User: The target is a radical SAM protein from a Thermoprotei archaeon, possibly just one domain: MKGVVGVSHVSLSSIVEMPALVEEISQIQELDEKRWMGYQTGIETGSPRFIRKLMPFKPYPFKPEEWPEVVEEAFSISTENNWIPVAMLIVNLLGENEDDVVRTTKLVERLKDYKSLVIPFLYGP
The starting minibinder is: MKRIKMDWDEAIEVLKPLLLRARKERKPGSPDDPIPVFINSGTIVEFVELTDEDLREILREDYS

This is the structural model for those sequences.
């Protein structure tokens, strides 16, 4: 697809920390409404409890409790600069309970207004 | 490869069983299993199932 360029992997926390860099890259790549850049990233789970348990440094420098807001902010910054997150959810995690799954679906609902690809990645663990 | 258009309420109702079923089965997927992808354009969602090869090609093509 001629209007799409890509970056390998970018953490959502990095996007939130460095929005000016996201904007600069968008300008250098000449992105606009018809030319978007995809990047690979991980949401993994929408549950702060589960972030704290298995990947407490995932949201660094933000706290695990802030993870849903970090994700939403990164998606917002991405959309504003014509970046498209290709975002993984990890399924089949040991120790994940039903409330964790509910929190993940609620986070995905919060992201409805931002362009993205959401991939529930079964072949993860 | 079929793309199924849906709104967000429908997309969430598709996503929930995928997350719950994978949890219940508790085993890794096969490389040959279809990979569900929800493509959100900001107004509608397109659901598509891709092979691992199709997904790798989409991601790889963006970097060449």
Where do they meet?

Advisor: The binder's first helix lies along target V101, T105 and V108. Its second strand pairs with target S116 and V118, and its second helix covers target V86 and I119. Every structure and binding outcome here is computed, not measured.

User: What does I12R+A22L do? Binder I12 touches target V108 and E109, and binder A22 touches target V91.

Advisor: It is predicted to bind more weakly, with no reliable pose. Either larger side chain may crowd the helix face.

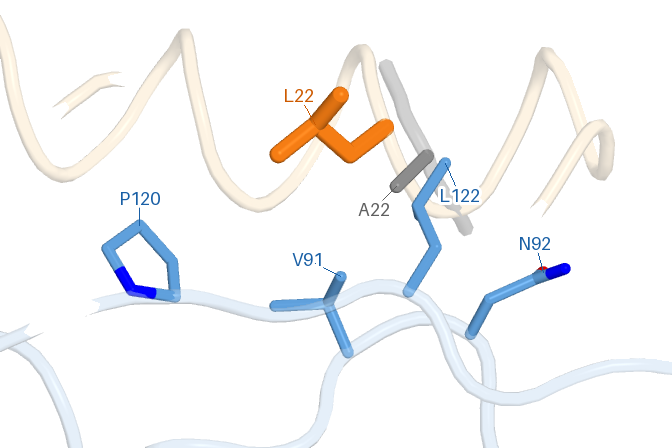
A22L near target V91, P120 and L122, with the old side chain gray, the new orange and target residues blue. Throughout, dashed lines are the polar contacts of just the one model drawn; some don't hold up in repeat predictions, and the text doesn't count them.

User: And I39L+S41D? The isoleucine rests on target L117; the serine grazes target K115.

Advisor: This pair is expected to hurt. Its placement is uncertain, so contacts cannot explain why.

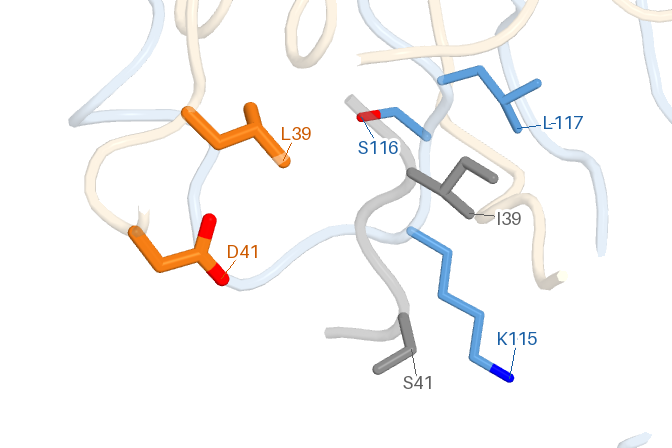
I39L+S41D, overlaid on the earlier pose, by target K115, S116 and L117.

User: P36S+L59F replaces residues against target P120 and target Q40 and V86, respectively.

Advisor: Weaker binding is predicted, without a dependable pose. Serine may offer too little nonpolar surface, or phenylalanine too much bulk.

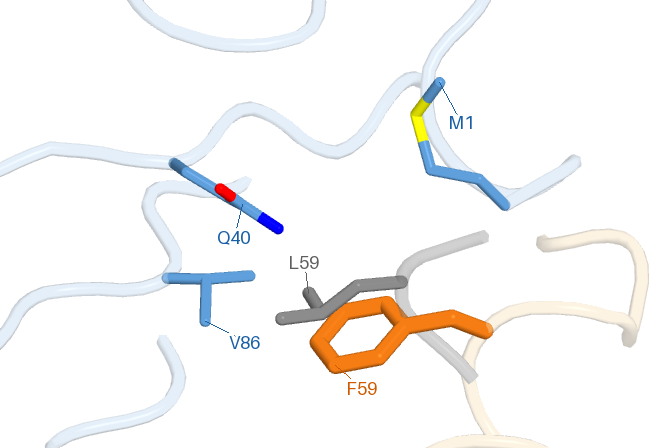
L59F by target Q40 and V86.

User: What about L19F+P31K? The leucine meets target V91 and V101; the proline has no lasting contact.

Advisor: The mutant is predicted to impair binding and finds no convincing position. Perhaps the ring fits poorly between the valines.

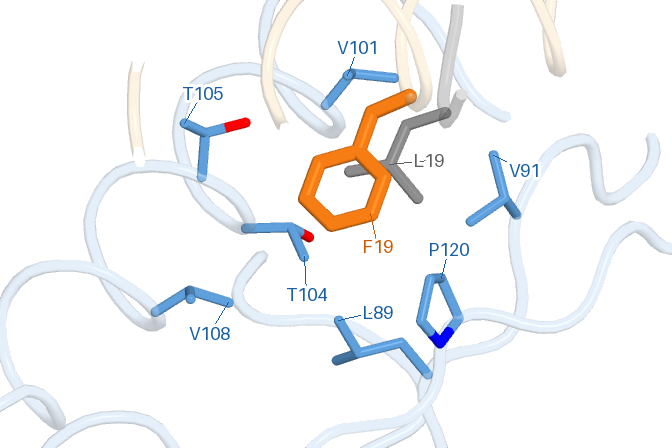
L19F among target L89, V91 and V101.

User: Take W8E+G29H+S41N. The tryptophan lies against target V108 and K112, hydrogen-bonding to the latter's backbone. The glycine is free, and the serine grazes target K115.

Advisor: These swaps are expected to hurt. With no trustworthy pose, the cause is unclear, and the starting design remains the current lead.

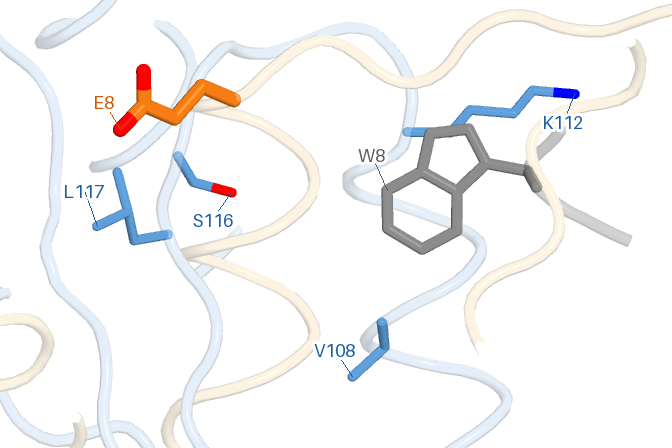
W8E, overlaid on the earlier pose, by target V108 and K112.

User: In R23L+G29N+Y63F, only the arginine has steady contacts, touching target E96 and N97 and bonding to the E96 backbone.

Advisor: This mutant is predicted to bind more tightly and becomes the current lead. Binder L23 loses that bond but also reaches target E98. Binder N29 hydrogen-bonds to the target L122 backbone, and binder F63 settles on target I84 and L117. The new loop anchor and nonpolar packing may both contribute.

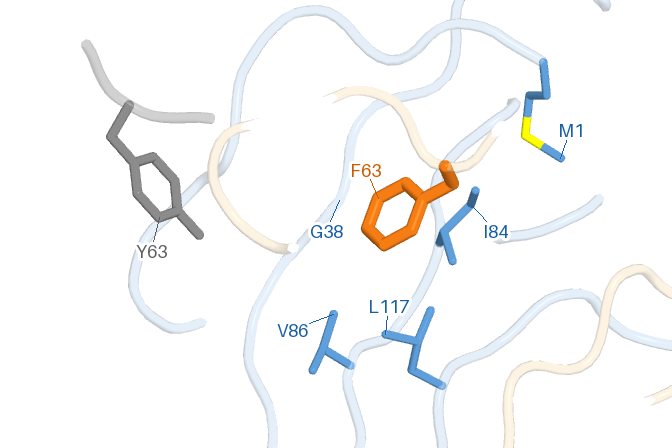
Y63F by target I84 and L117, with the old binder overlaid on the new pose.

User: How about L23Y+V37I+F38K? The leucine touches target E96 through E98, and the valine target L117 and I119. The phenylalanine covers target P120 and pairs with the target V118 backbone.

Advisor: Binding is predicted to be much weaker, with no credible pose. Putting a charge over that nonpolar proline is one plausible cause.

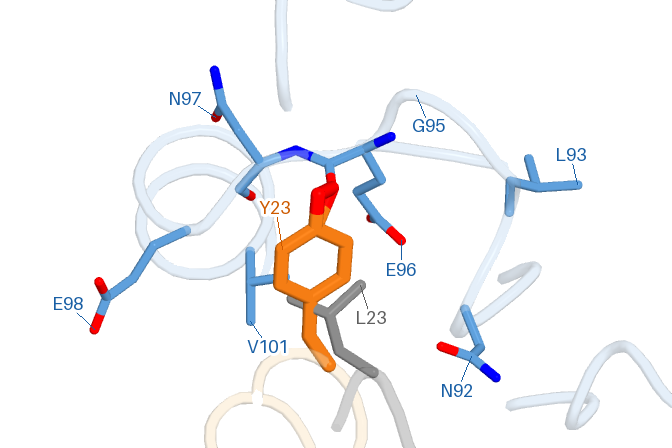
L23Y by target E96, N97 and E98.

User: R26G+D52M removes an arginine hydrogen-bonded to target N92 and an aspartate with no regular partner.

Advisor: It is expected to help, and becomes the current lead. Neither new residue makes a firm contact, but binder A22 gains target V91 and binder L23 gains target V101. Glycine may let the helix end settle differently.

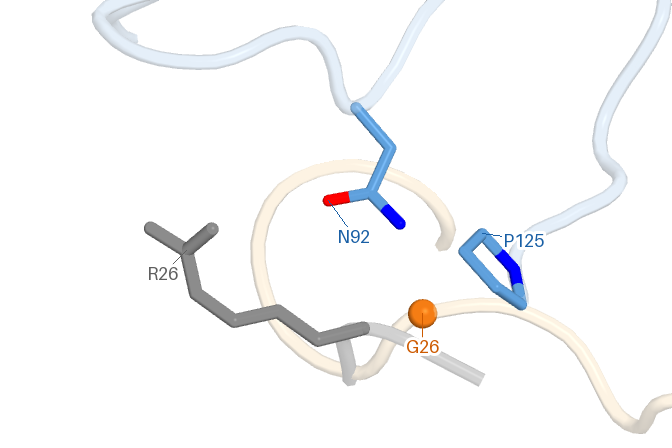
R26G by target N92 and P125.

User: What of W8Q+L50A+L55V? The tryptophan now touches target V108, E109 and K112, bonding to the first two backbones. Binder L50 is off the interface; binder L55 meets target I119.

Advisor: The trio is predicted to improve binding and is carried forward. Binder Q8 hydrogen-bonds to the target K112 backbone, while binder V55 only brushes the target. Binder I35 gains target I119, and binder S41 a backbone bond to target K115. The large ring seems dispensable here.

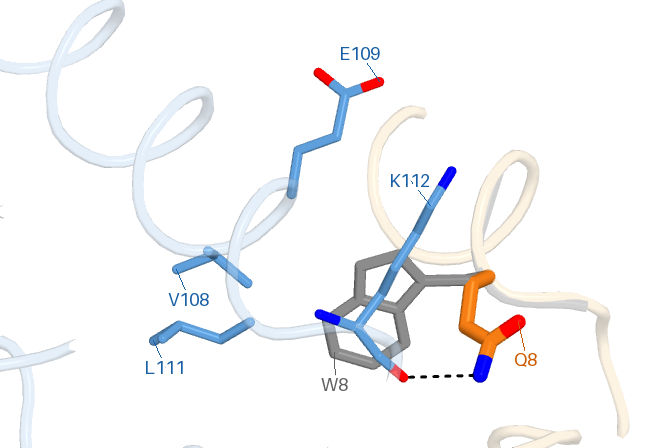
W8Q by target V108, E109 and K112.

User: Consider F38P+G42Y+M52Q. The phenylalanine still meets target V118 and P120. The glycine skims target K112 through K115, and the methionine target Q40 and M88.

Advisor: It is expected to hurt badly, and no pose is reliable. Proline lacks the backbone NH used in strand pairing, a likely problem, though tyrosine could also clash.

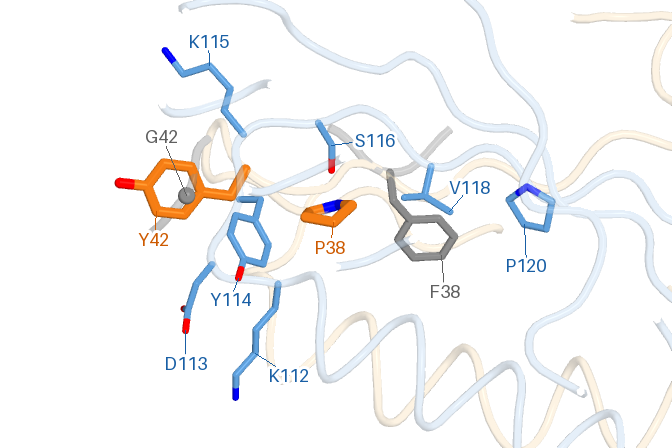
G42Y and F38P by target K115, V118 and P120.

User: And K16A+R21H? The lysine leans on target T105; the arginine has no steady partner.

Advisor: This one is predicted to bind more weakly. Binder A16 scarcely reaches target T105, binder H21 stays free, and binder S41 loses its bond to target K115. Alanine may be too short.

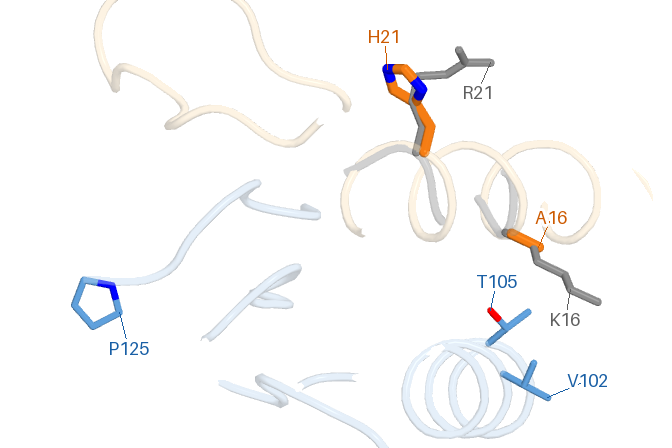
K16A+R21H with target V102, T105 and P125.

User: K16E+G26R+N29T changes that same lysine, the glycine grazing target N92 and Y123, and the asparagine bonded to target L122.

Advisor: Predicted binding is about the same, so the current lead stays. Binder E16 hydrogen-bonds to target T105, binder R26 touches target N92, and binder T29 bonds to the target L122 backbone. Similar contacts may explain the tie.

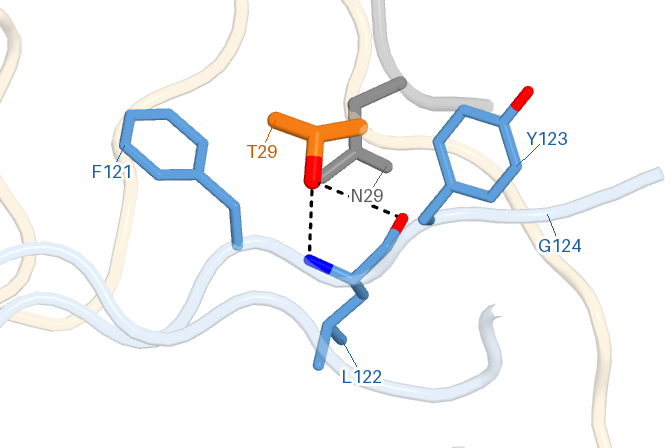
N29T by target F121, L122 and Y123.

User: What happens with L20R+I35S+S64D? The leucine contacts target E98 and V101, the isoleucine target I119 and F121, and the serine just brushes target K34.

Advisor: It is predicted to impair binding severely, leaving no dependable pose. Two nonpolar contact residues turn polar, which probably costs packing.

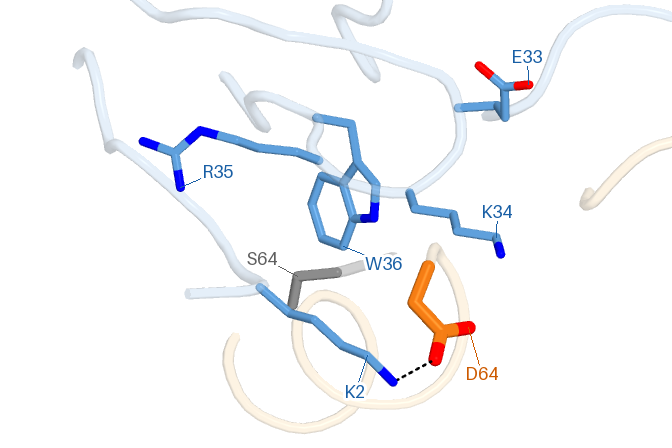
S64D by target K34, R35 and W36.

User: In N29S+M52R+L59G, the asparagine bonds to target L122, the methionine skims target Q40 and M88, and the leucine covers target G38, V86 and L117.

Advisor: Weaker binding is expected. Binder S29 and R52 hold no contact, and binder G59 hardly reaches target L117. Binder F63 also loses a backbone bond to target W36. The lost loop anchor and missing leucine are both plausible causes.

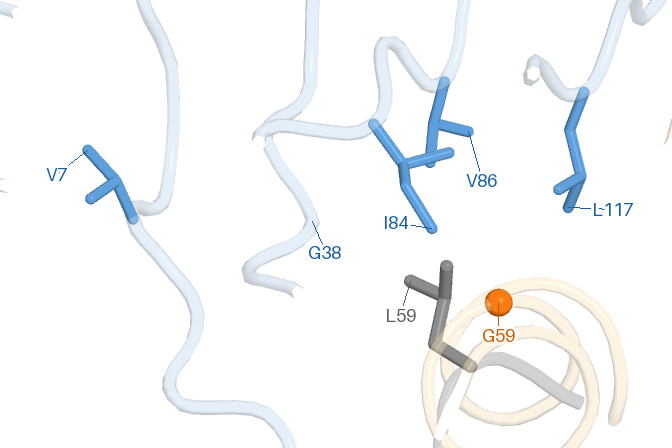
L59G by target G38, V86 and L117.

User: How does I35L+I39V+D54Q fare? The first isoleucine touches target I119 and F121, the second target L117, and the aspartate nothing consistently.

Advisor: It is predicted to bind more tightly, making it the current lead. Binder L35 and V39 keep those partners, and binder Q54 stays free. Binder L19 replaces binder L15 on target P120, binder P28 gains target G124, and binder V55 gains target I119. Subtle repacking may be responsible.

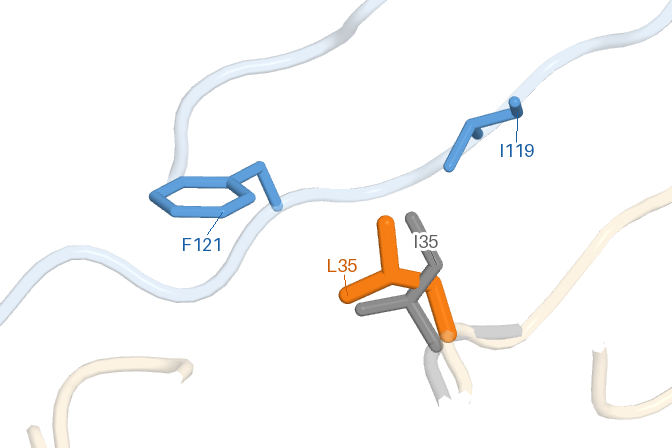
I35L by target I119 and F121.

User: And G26R+N29T+E57R? The glycine grazes target N92, G124 and P125. The asparagine touches target F121 and bonds to target L122; the glutamate is free.

Advisor: A large loss of binding is predicted, with no convincing pose. Both loop swaps were tolerated alongside K16E, so E57R or the changed background may matter; contacts cannot settle it.

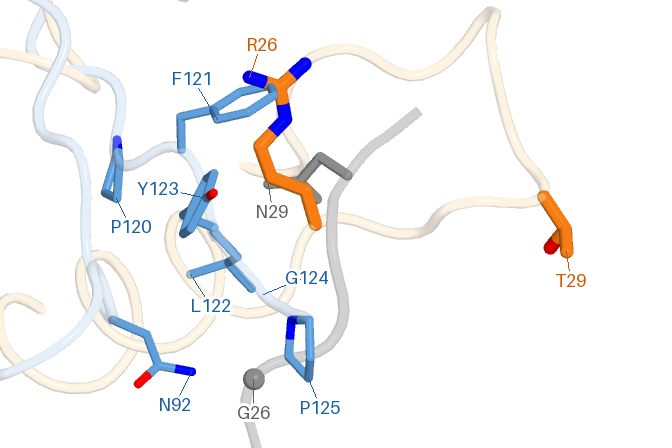
N29T and G26R, overlaid on the earlier pose, by target N92 and L122.

User: What about A11M+P17E, where neither old residue steadily touches the target?

Advisor: The pair is expected to help and is kept. Binder M11 reaches target K112, which gains a salt bridge with binder D9 but loses its bond to binder Q8. Binder E17 stays free, though removing proline may steady the helix.

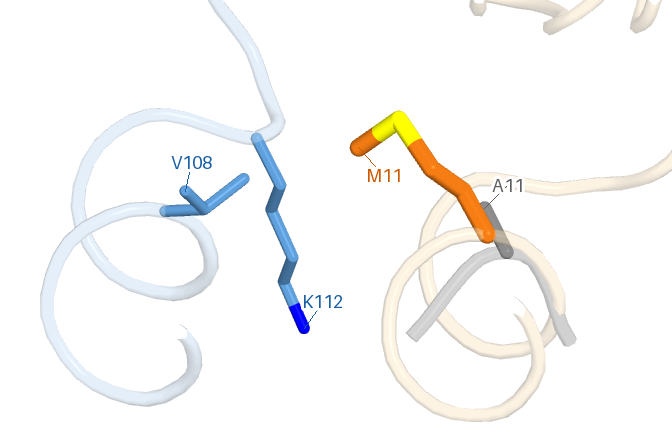
A11M by target V108 and K112.

User: Which design comes out best?

Advisor: That last mutant, predicted to bind far more tightly than the start, with a confidently modelled interface: MKRIKMDQDEMIEVLKELLLRALKEGKPNSPDDPLPVFVNSGTIVEFVEATMEQVREILREDFS

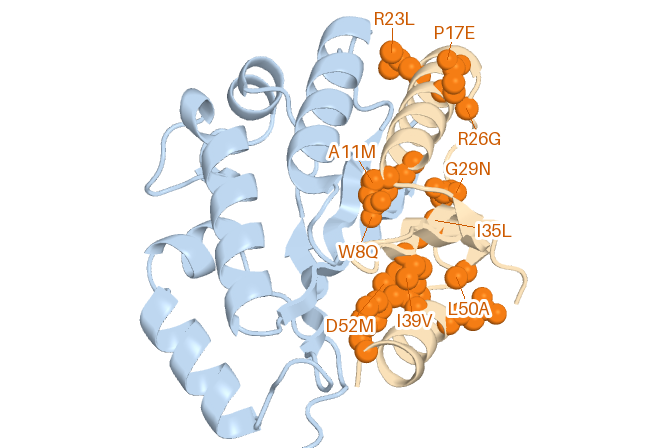
The final complex, target pale blue and binder pale orange, with side chains changed from the start as orange spheres.

User: What does this target want from a binder?

Advisor: The predictions favor nonpolar side chains at binder 12, 15, 19, 20 and 23, along the target's V101 to V108 helix face and nearby strand. They favor a hydrophobic strand at binder 35 to 39 over target L117 through F121, with binder F38 and N40 pairing backbones. Binder N29 anchors to target L122, binder L59 and F63 cover target V86 and I84, and binder D9 and M11 meet target K112.

They disfavor mutants with proline or lysine at binder 38, polar residues at 20 and 35, extra bulk at 19 and 22, or minimal side chains at 16 and 59. Since swaps always come in groups, each single-position preference is an inference.